# Side chain choices for a minibinder against a MarR-type protein

The target is a bacterial protein containing a MarR-type helix-turn-helix domain, a fold common in transcription regulators.

Target sequence: MSPNEAEFVDRLGLFFELLGATRTMGRVYGWLLICEPPQQSLTQLADALSVSKASISTVARQLLDGGMVERLPSPNRQHLYRVTPGGFTSVLETQLSLMRLGIEPAEFALSVLGDDRAEQRRRVEDFRDFCEFCTRDYRDQLMRMWTEYRSAKTAGPTKAAKEAGSTKSARRRQS

The binding site is mostly helical and hydrophobic. Facing it is an 81-residue minibinder with three helices.

Starting binder: SNGFNGFFAFILSVTAVLVAKNKFDKGGKITDIEKKVLRAAYDVIEDHRDKVKKKDADLAKEFAKAAEENMEIVEEILKAN

Modelled complex:
């Protein structure tokens, strides 16, 4: 790990900590973004980051469960890990999709709570409506915005603005 | 420890503001449930901004500024509705 790579890893560790995660989680994720090869074993991660294999195992499981990394098949007995394609978008989609699991319990509650339980019914309805919003309206809007952002970044108005600026650059967006 | 409790709450809060801002800028109506989400997002973002302000790092200062910008967006949307 070069000094500049180590600085990036440390900065990403701080970023994750600011988001409310652990610093080690951010350091592991940061290294997985730039490491060569892109897939790493727990032993390779522990060595690269100078942390215990027990700590790496815990963090890798947390990142796996959160959808931020994926486990790859390996011809040997070691598990390999790499960043999930889509990064934070994949994480958010997964978390929003899990909110659908609240709908069925809420509907069960409404099927058994009588009309004399109006306040309880309203609270359950609010919870159900939030779960539906997360899994339908909000998730769909977020994914559309992301798709539109990516499309515009690769093809659209930035190229037109650069052309209006008098010279076309071979370095525009294609890297 | 559990590194995910605050992490996803903050990310979901910021993305909720982003989604609402996009809708608001296009002239869309902000629904009652969207307003509830924005009020909750404001509180989460404010809590993170306050925790981050205690840290002495350049990235923490930039993070706090971005958090404040999101809080201002929420205020604008809710005032208009």
């Amino acid at each position: 790990m070069s000094p500049n790579e180590a600085e990036f890893v440390d900065r990403l560790g701080l970023f994750f900590e600011l988001l409310g995660a652990t610093r080690t989680m951010g350091r592991v994720y940061g290294w997985l973004l730039i490491c060569e090869p892109p897939q790493q074993s727990l032993t390779q991660l522990a060595d690269a980051l100078s942390v215990s294999k027990a700590s790496i195992s815990t963090v890798a499981r947390q990142l796996l469960d959160g959808g931020m990394v994926e486990r790859l098949p390996s011809p040997n007995r070691q598990h390999l890990y790499r960043v999930t394609p889509g990064g934070f978008t994949s994480v958010l989609e997964t978390q929003l999709s899990l909110m659908r699991l609240g709908i069925e319990p809420a509907e069960f509650a409404l099927s058994v709570l009588g009309d004399d339980r109006a306040e309880q019914r309203r609270r359950v309805e609010d919870f159900r409506d939030f779960c539906e919003f997360c899994t339908r309206d909000y998730r769909d809007q977020l994914m559309r915005m992301w798709t539109e952002y990516r499309s515009a970044k690769t093809a659209g108005p930035t190229k037109a603005a650069k052309e209006a600026g008098s010279t076309k650059s071979a370095r525009r967006r294609q890297s | 420890s559990n590194g995910f409790n605050g992490f996803f709450a903050f990310i979901l809060s910021v993305t909720a503001v982003l989604v609402a801002k996009n809708k608001f800028d296009k002239g869309g109506k902000i629904t009652d449930i969207e307003k509830k989400v924005l009020r909750a997002a404001y509180d989460v973002i404010e809590d993170h901004r306050d925790k981050v302000k205690k840290k002495d790092a350049d990235l923490a200062k930039e993070f706090a500024k971005a958090a404040e910008e999101n809080m201002e967006i929420v205020e604008e949307i809710l005032k208009a509705n």

One side of the site includes target Leu18, Leu19 and the loop at Gly20 and Ala21. The rest takes in target Phe88, Leu92 and Gln95, and a stretch from Asp129 to Met145.

All structures and outcomes here are computed, not measured. Each mutant is compared with the reference, the best design up to that point, and substitutions always refer to the binder.

## Helix 1 and its surroundings

If the G6R/F7M mutant were made, would it lose grip on the target? No, its predicted grip tightens greatly, and it becomes the reference. Binder Gly6 only grazes the target, whereas Arg6 lies against target Gly20 and hydrogen-bonds to its backbone. Binder Met7 keeps the old ring's contacts with target Phe16, Leu19 and Ala21, but gives up Met68, Phe88 and a backbone hydrogen bond. The new polar anchor, the more flexible side chain or both could be responsible.

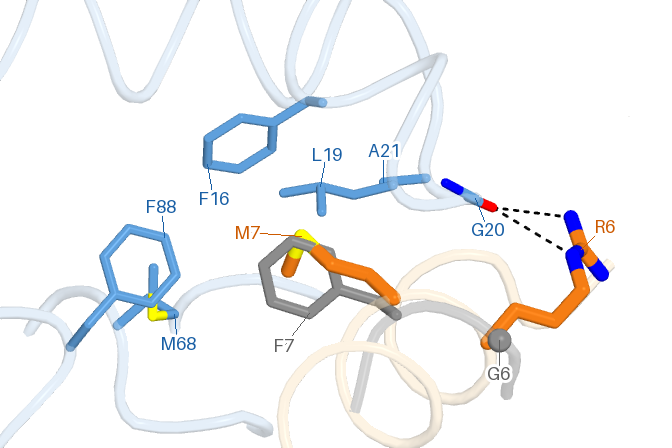
G6R and F7M near target Phe16, Leu19, Gly20 and Ala21, with old side chains gray, new ones orange and target residues blue. Throughout, dashed lines are the polar contacts of just the one model drawn; only those that persist from model to model count as bonds in the text.

Should F8R/A16R/K55R be a priority when choosing binders to make? No, predicted binding falls sharply. In the reference, binder Phe8 rests on target Val91, Leu92 and Gln95, binder Ala16 on target Tyr138, and binder Lys55 pairs with target Glu17. The mutant cannot be placed reliably, so its contacts are unknown. Pushing charges into hydrophobic packing is a plausible cause.

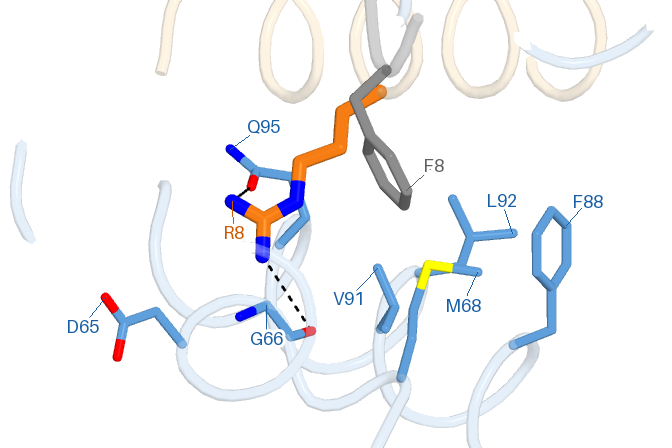
F8R beside target Phe88, Val91, Leu92 and Gln95.

Would F10V/I11V/A16G hurt the binder's grip? No, binding is expected to hold steady. Binder Val10 barely reaches target Leu19, Val11 keeps target Leu92 but loses Leu19 and Phe88, and binder Gly16 retains only a backbone hydrogen bond to target Tyr138. A new contact between binder Ala60 and target Leu18 may partly compensate.

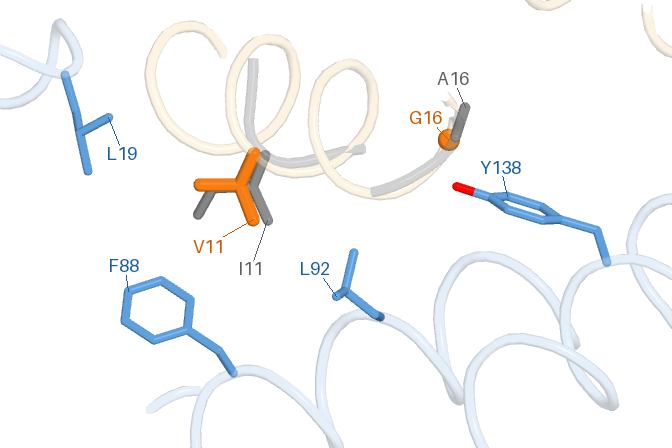
I11V and A16G with target Leu19, Phe88, Leu92 and Tyr138.

Would the binder lose its hold with L12F/N22D? No, the modelled hold stays about the same. Binder Phe12 trades the leucine's contact with target Leu92 for Leu96, Phe130 and Tyr138, while binder position 22 touches target Met145 either way. Reaching more residues brings no evident gain.

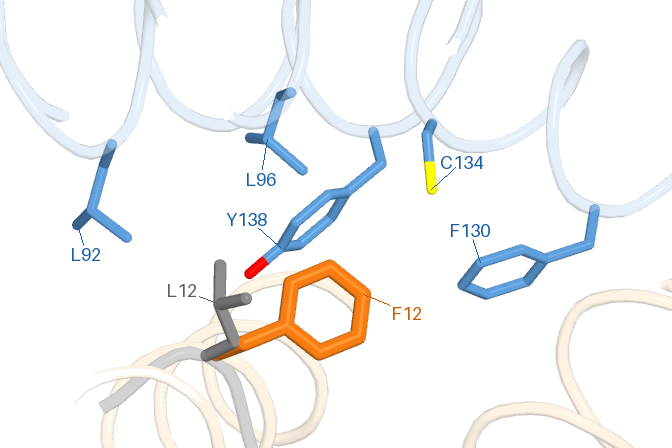
L12F among target Leu92, Leu96, Phe130 and Tyr138.

Is F10H worth prioritizing? Not particularly, as predicted binding is essentially unchanged. The more polar histidine only brushes target Leu19, where the phenylalanine sits snugly, and binder Ala60 again meets target Leu18. Phenylalanine seems dispensable here.

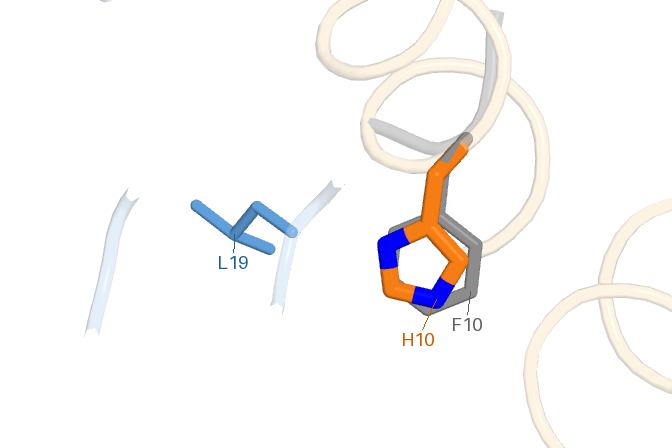
F10H next to target Leu19.

## The target's loop and the binder's helix 2

Would R6K/V52I weaken the grip? No, it is predicted to stay level. Binder Lys6 still lies against target Gly20 but lacks the arginine's hydrogen bond, and binder Ile52 makes less contact with target Leu18 than valine does. That hydrogen bond therefore looks optional.

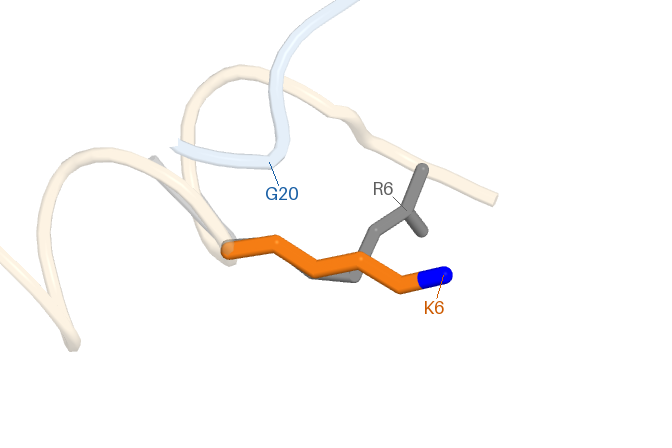
R6K next to target Gly20.

If G3S/I33M were made, would its grip loosen? No, the computed grip is much the same. Binder Ser3 settles against target Ala21, which glycine hardly reaches, and binder Met33 adds target Phe130 to existing contacts with Asp129 and Phe133. Binder Arg6 loses its packing on target Gly20, perhaps offsetting these gains. The reference remains G6R/F7M.

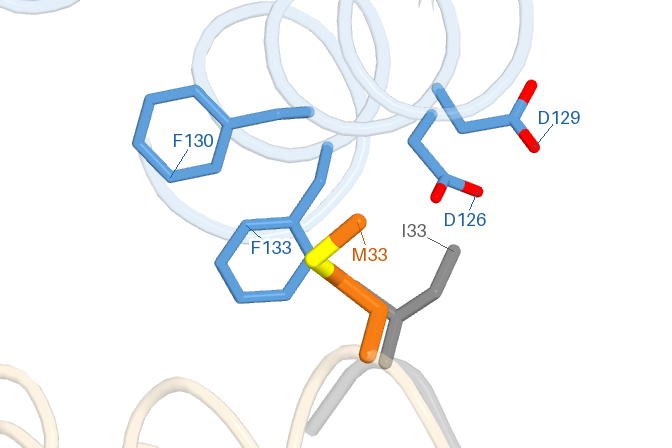
I33M beside target Asp126, Asp129, Phe130 and Phe133.

## Around target Phe88 and Gln95

Does F8M/L12R/K55Y deserve priority? Yes, predicted binding rises, and all three substitutions join the reference. Binder Met8 keeps target Val91 and Leu92 and reaches Phe88 in place of Gln95. Binder Arg12 leaves target Leu92 and hydrogen-bonds to that glutamine. In a binder loop, Tyr55 replaces the salt bridge to target Glu17 with a hydrogen bond and packing.

Matching methionine to hydrophobic residues and arginine to a polar amide makes chemical sense, though no substitution can be credited alone. The gain comes despite losing a hydrogen bond from binder Thr15 to target Tyr138 and a salt bridge from binder Lys36 to target Asp126.

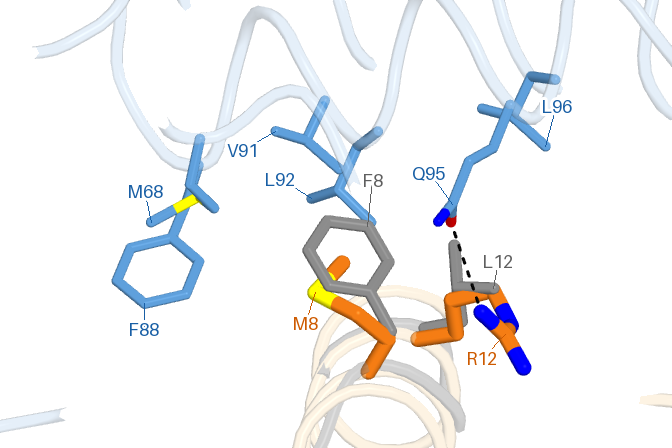
F8M and L12R with target Phe88, Val91, Leu92 and Gln95.

Would R12L/V37A/Y55K hurt the grip? Yes, it is predicted to weaken binding. Binder Leu12 swaps the hydrogen bond to target Gln95 for packing on Leu92 and Leu96, binder Lys55 restores its salt bridge, and Ala37 loses a faint contact with target Phe133. Binder Met8 also slips off target Phe88 and Leu92, suggesting that its fit depends on its neighbors.

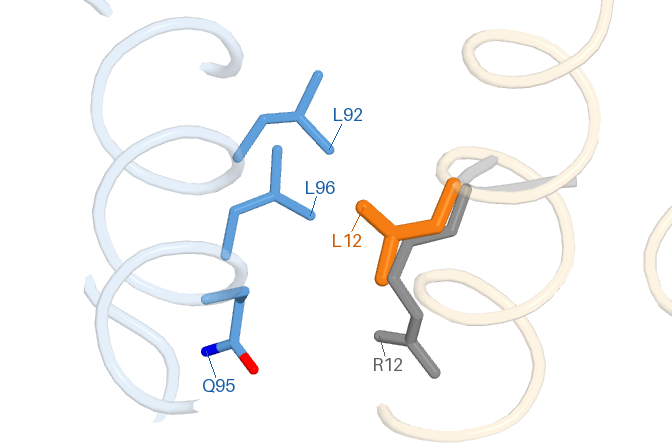
R12L beside target Leu92, Gln95 and Leu96.

Would M7F alone cost the binder some grip? Yes, the modelled grip loosens. Binder Phe7 keeps all of the methionine's partners, which now include target Phe88, and adds target Phe15 and a backbone hydrogen bond to Leu19. However, binder Met8 loses its packing on target Phe88, Val91 and Leu92. The rigid ring seems to fit at its neighbor's expense.

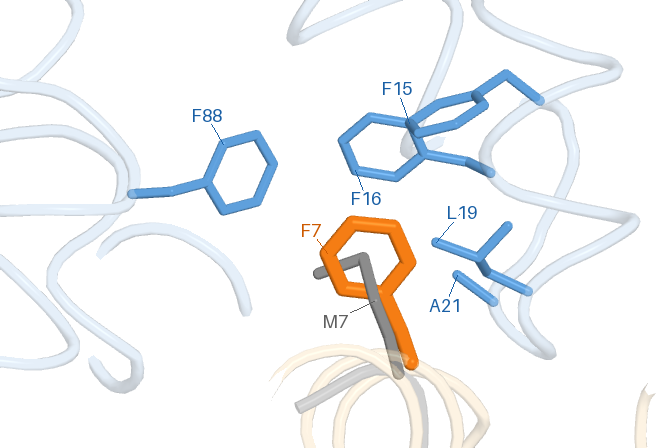
M7F among target Phe15, Phe16, Leu19, Ala21 and Phe88.

## Around target Leu18 and Leu19

Should H48R move up the list of binders to make? Yes, computed binding improves, and this mutant becomes the reference. On binder helix 2, His48 hydrogen-bonds to the backbone of target Leu18 and Leu19. Arginine keeps only the first bond and still rests on target Leu19.

Its long, charged side chain may suit a backbone carbonyl better, but the local contacts do not clearly explain the gain. Elsewhere, binder Tyr55 picks up target Leu14, and binder Glu34 no longer sits near the like charge of target Asp137.

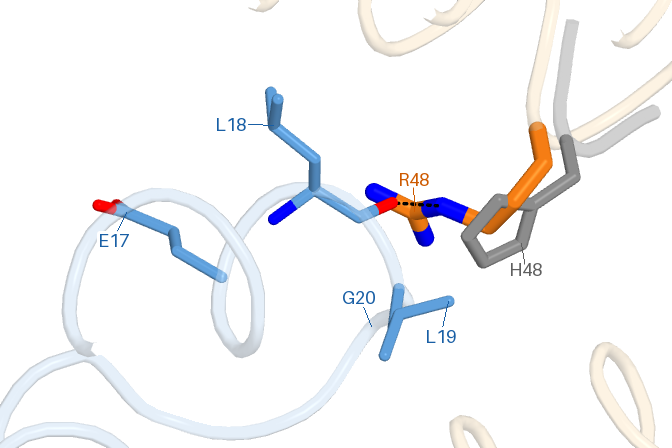
H48R with target Glu17, Leu18, Leu19 and Gly20.

Would F63I harm the binder's hold? No, predicted binding holds steady. From binder helix 3, isoleucine covers target Leu18 and Leu19 as phenylalanine does, so hydrophobic character seems sufficient without a ring.

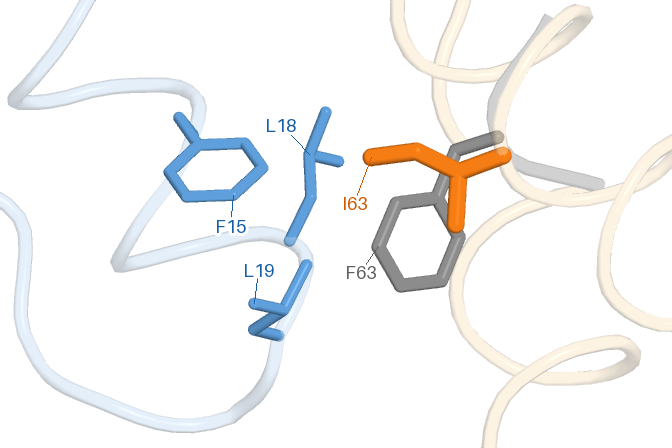
F63I beside target Phe15, Leu18 and Leu19.

If M8V/L59Y were made, would it lose grip? Yes, its grip is expected to loosen. The short, branched Val8 of the binder touches target Val91 but misses Phe88 and Leu92. Binder Tyr59 keeps the leucine's contacts with target Leu14, Phe15 and Leu18. Lost reach at position 8 is the likelier cause, though the pair is not separated.

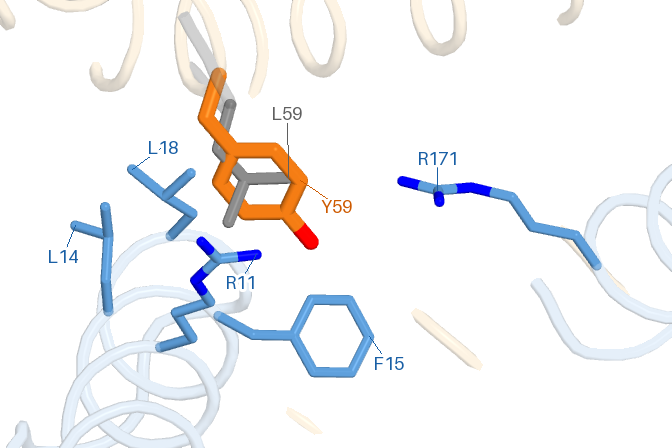
L59Y near target Arg11, Leu14, Phe15 and Leu18.

Is M7W/F63R one to prioritize? No, predicted binding drops steeply, and no trustworthy bound arrangement emerges. Tryptophan may be too bulky for the space that binder Met7 fills among target Phe16, Leu19, Ala21 and Phe88. Binder Arg63 would also put a charge where phenylalanine covers two target leucines. Either could be enough.

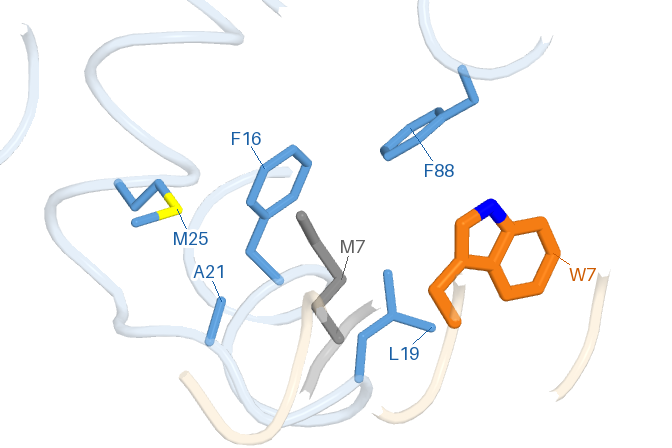
M7W, overlaid on the reference's pose, with target Phe16, Leu19, Ala21, Met25 and Phe88.

## Toward target Tyr138

Would A16I/L59Y hurt the grip? No, modelled binding stays about level. Binder Ile16 still leans on target Tyr138 but loses the alanine's backbone hydrogen bond, while binder Arg12 and Thr15 gain bonds to that tyrosine. Binder Tyr59 again keeps the leucine's partners. Its tolerance here adds to the case against M8V.

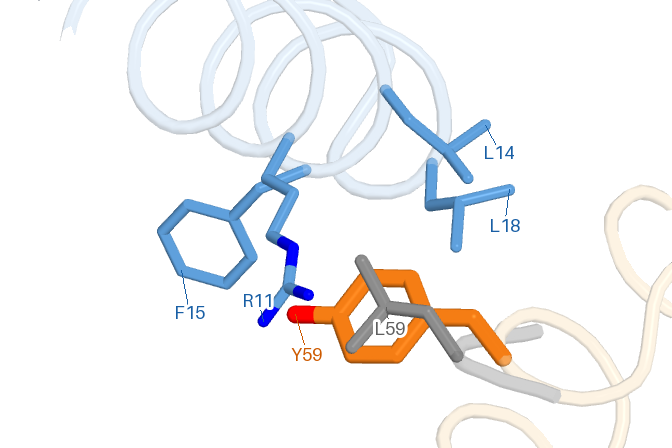
L59Y with target Arg11, Leu14, Phe15 and Leu18.

Would the binder lose grip with M8W/V19D? Yes, its predicted grip loosens greatly. Binder Trp8 adds target Met68 and Gln95 to the methionine's contacts, but binder Met7 and Ile11 each lose some packing. Binder Val19 nestles among target Tyr138, Gln141, Leu142 and Met145, whereas aspartate keeps only Tyr138. A charge in this largely hydrophobic patch is probably costly, and crowding by tryptophan may contribute.

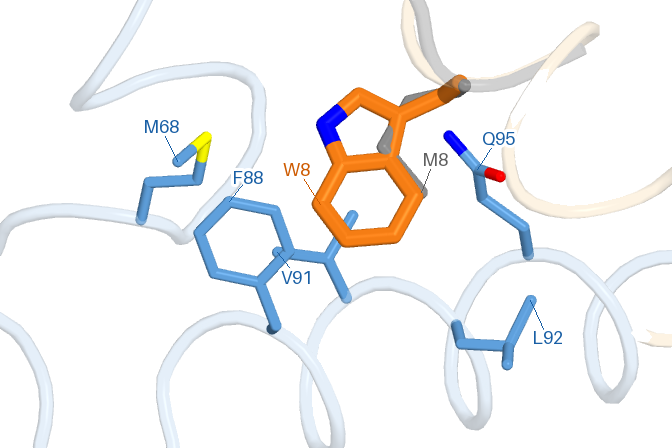
M8W among target Met68, Phe88, Val91, Leu92 and Gln95.

## The interface as a whole

The best design carries G6R, F7M, F8M, L12R, H48R and K55Y, and its predicted binding is far better than the starting binder's.

Final sequence: SNGFNRMMAFIRSVTAVLVAKNKFDKGGKITDIEKKVLRAAYDVIEDRRDKVKKYDADLAKEFAKAAEENMEIVEEILKAN

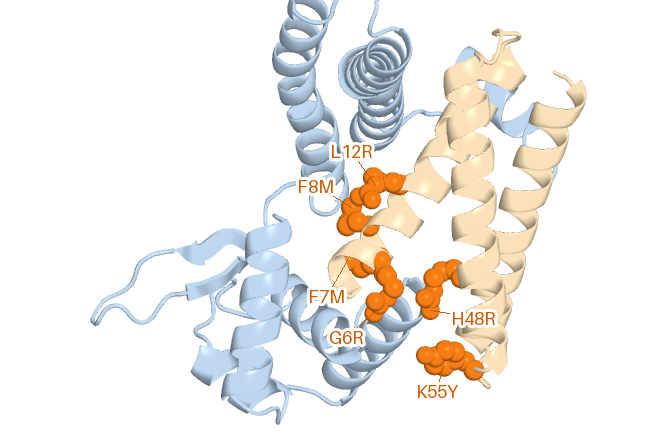
The final complex, with the target pale blue, the binder pale orange and side chains that differ from the start as orange spheres.

The predictions favor a hydrophobic face on binder helix 1, with flexible methionines at positions 7 and 8 meeting around target Phe88, and a nonpolar residue at binder position 19 between target Tyr138 and Met145. Binder positions 59 and 63 cover the patch around target Leu18 and accept either aliphatic or aromatic side chains.

Around this core, they favor arginine at binder position 48, bonding to the target's backbone. Binder Arg12 and Tyr55, facing target Gln95 and Glu17, are supported as a group with Met8. Binder positions 6 and 10 appear more forgiving.

They argue against large rings at binder position 7. With less certainty, because those substitutions come in combination, they also disfavor valine, tryptophan or arginine at position 8, and charges at positions 16, 19 and 63.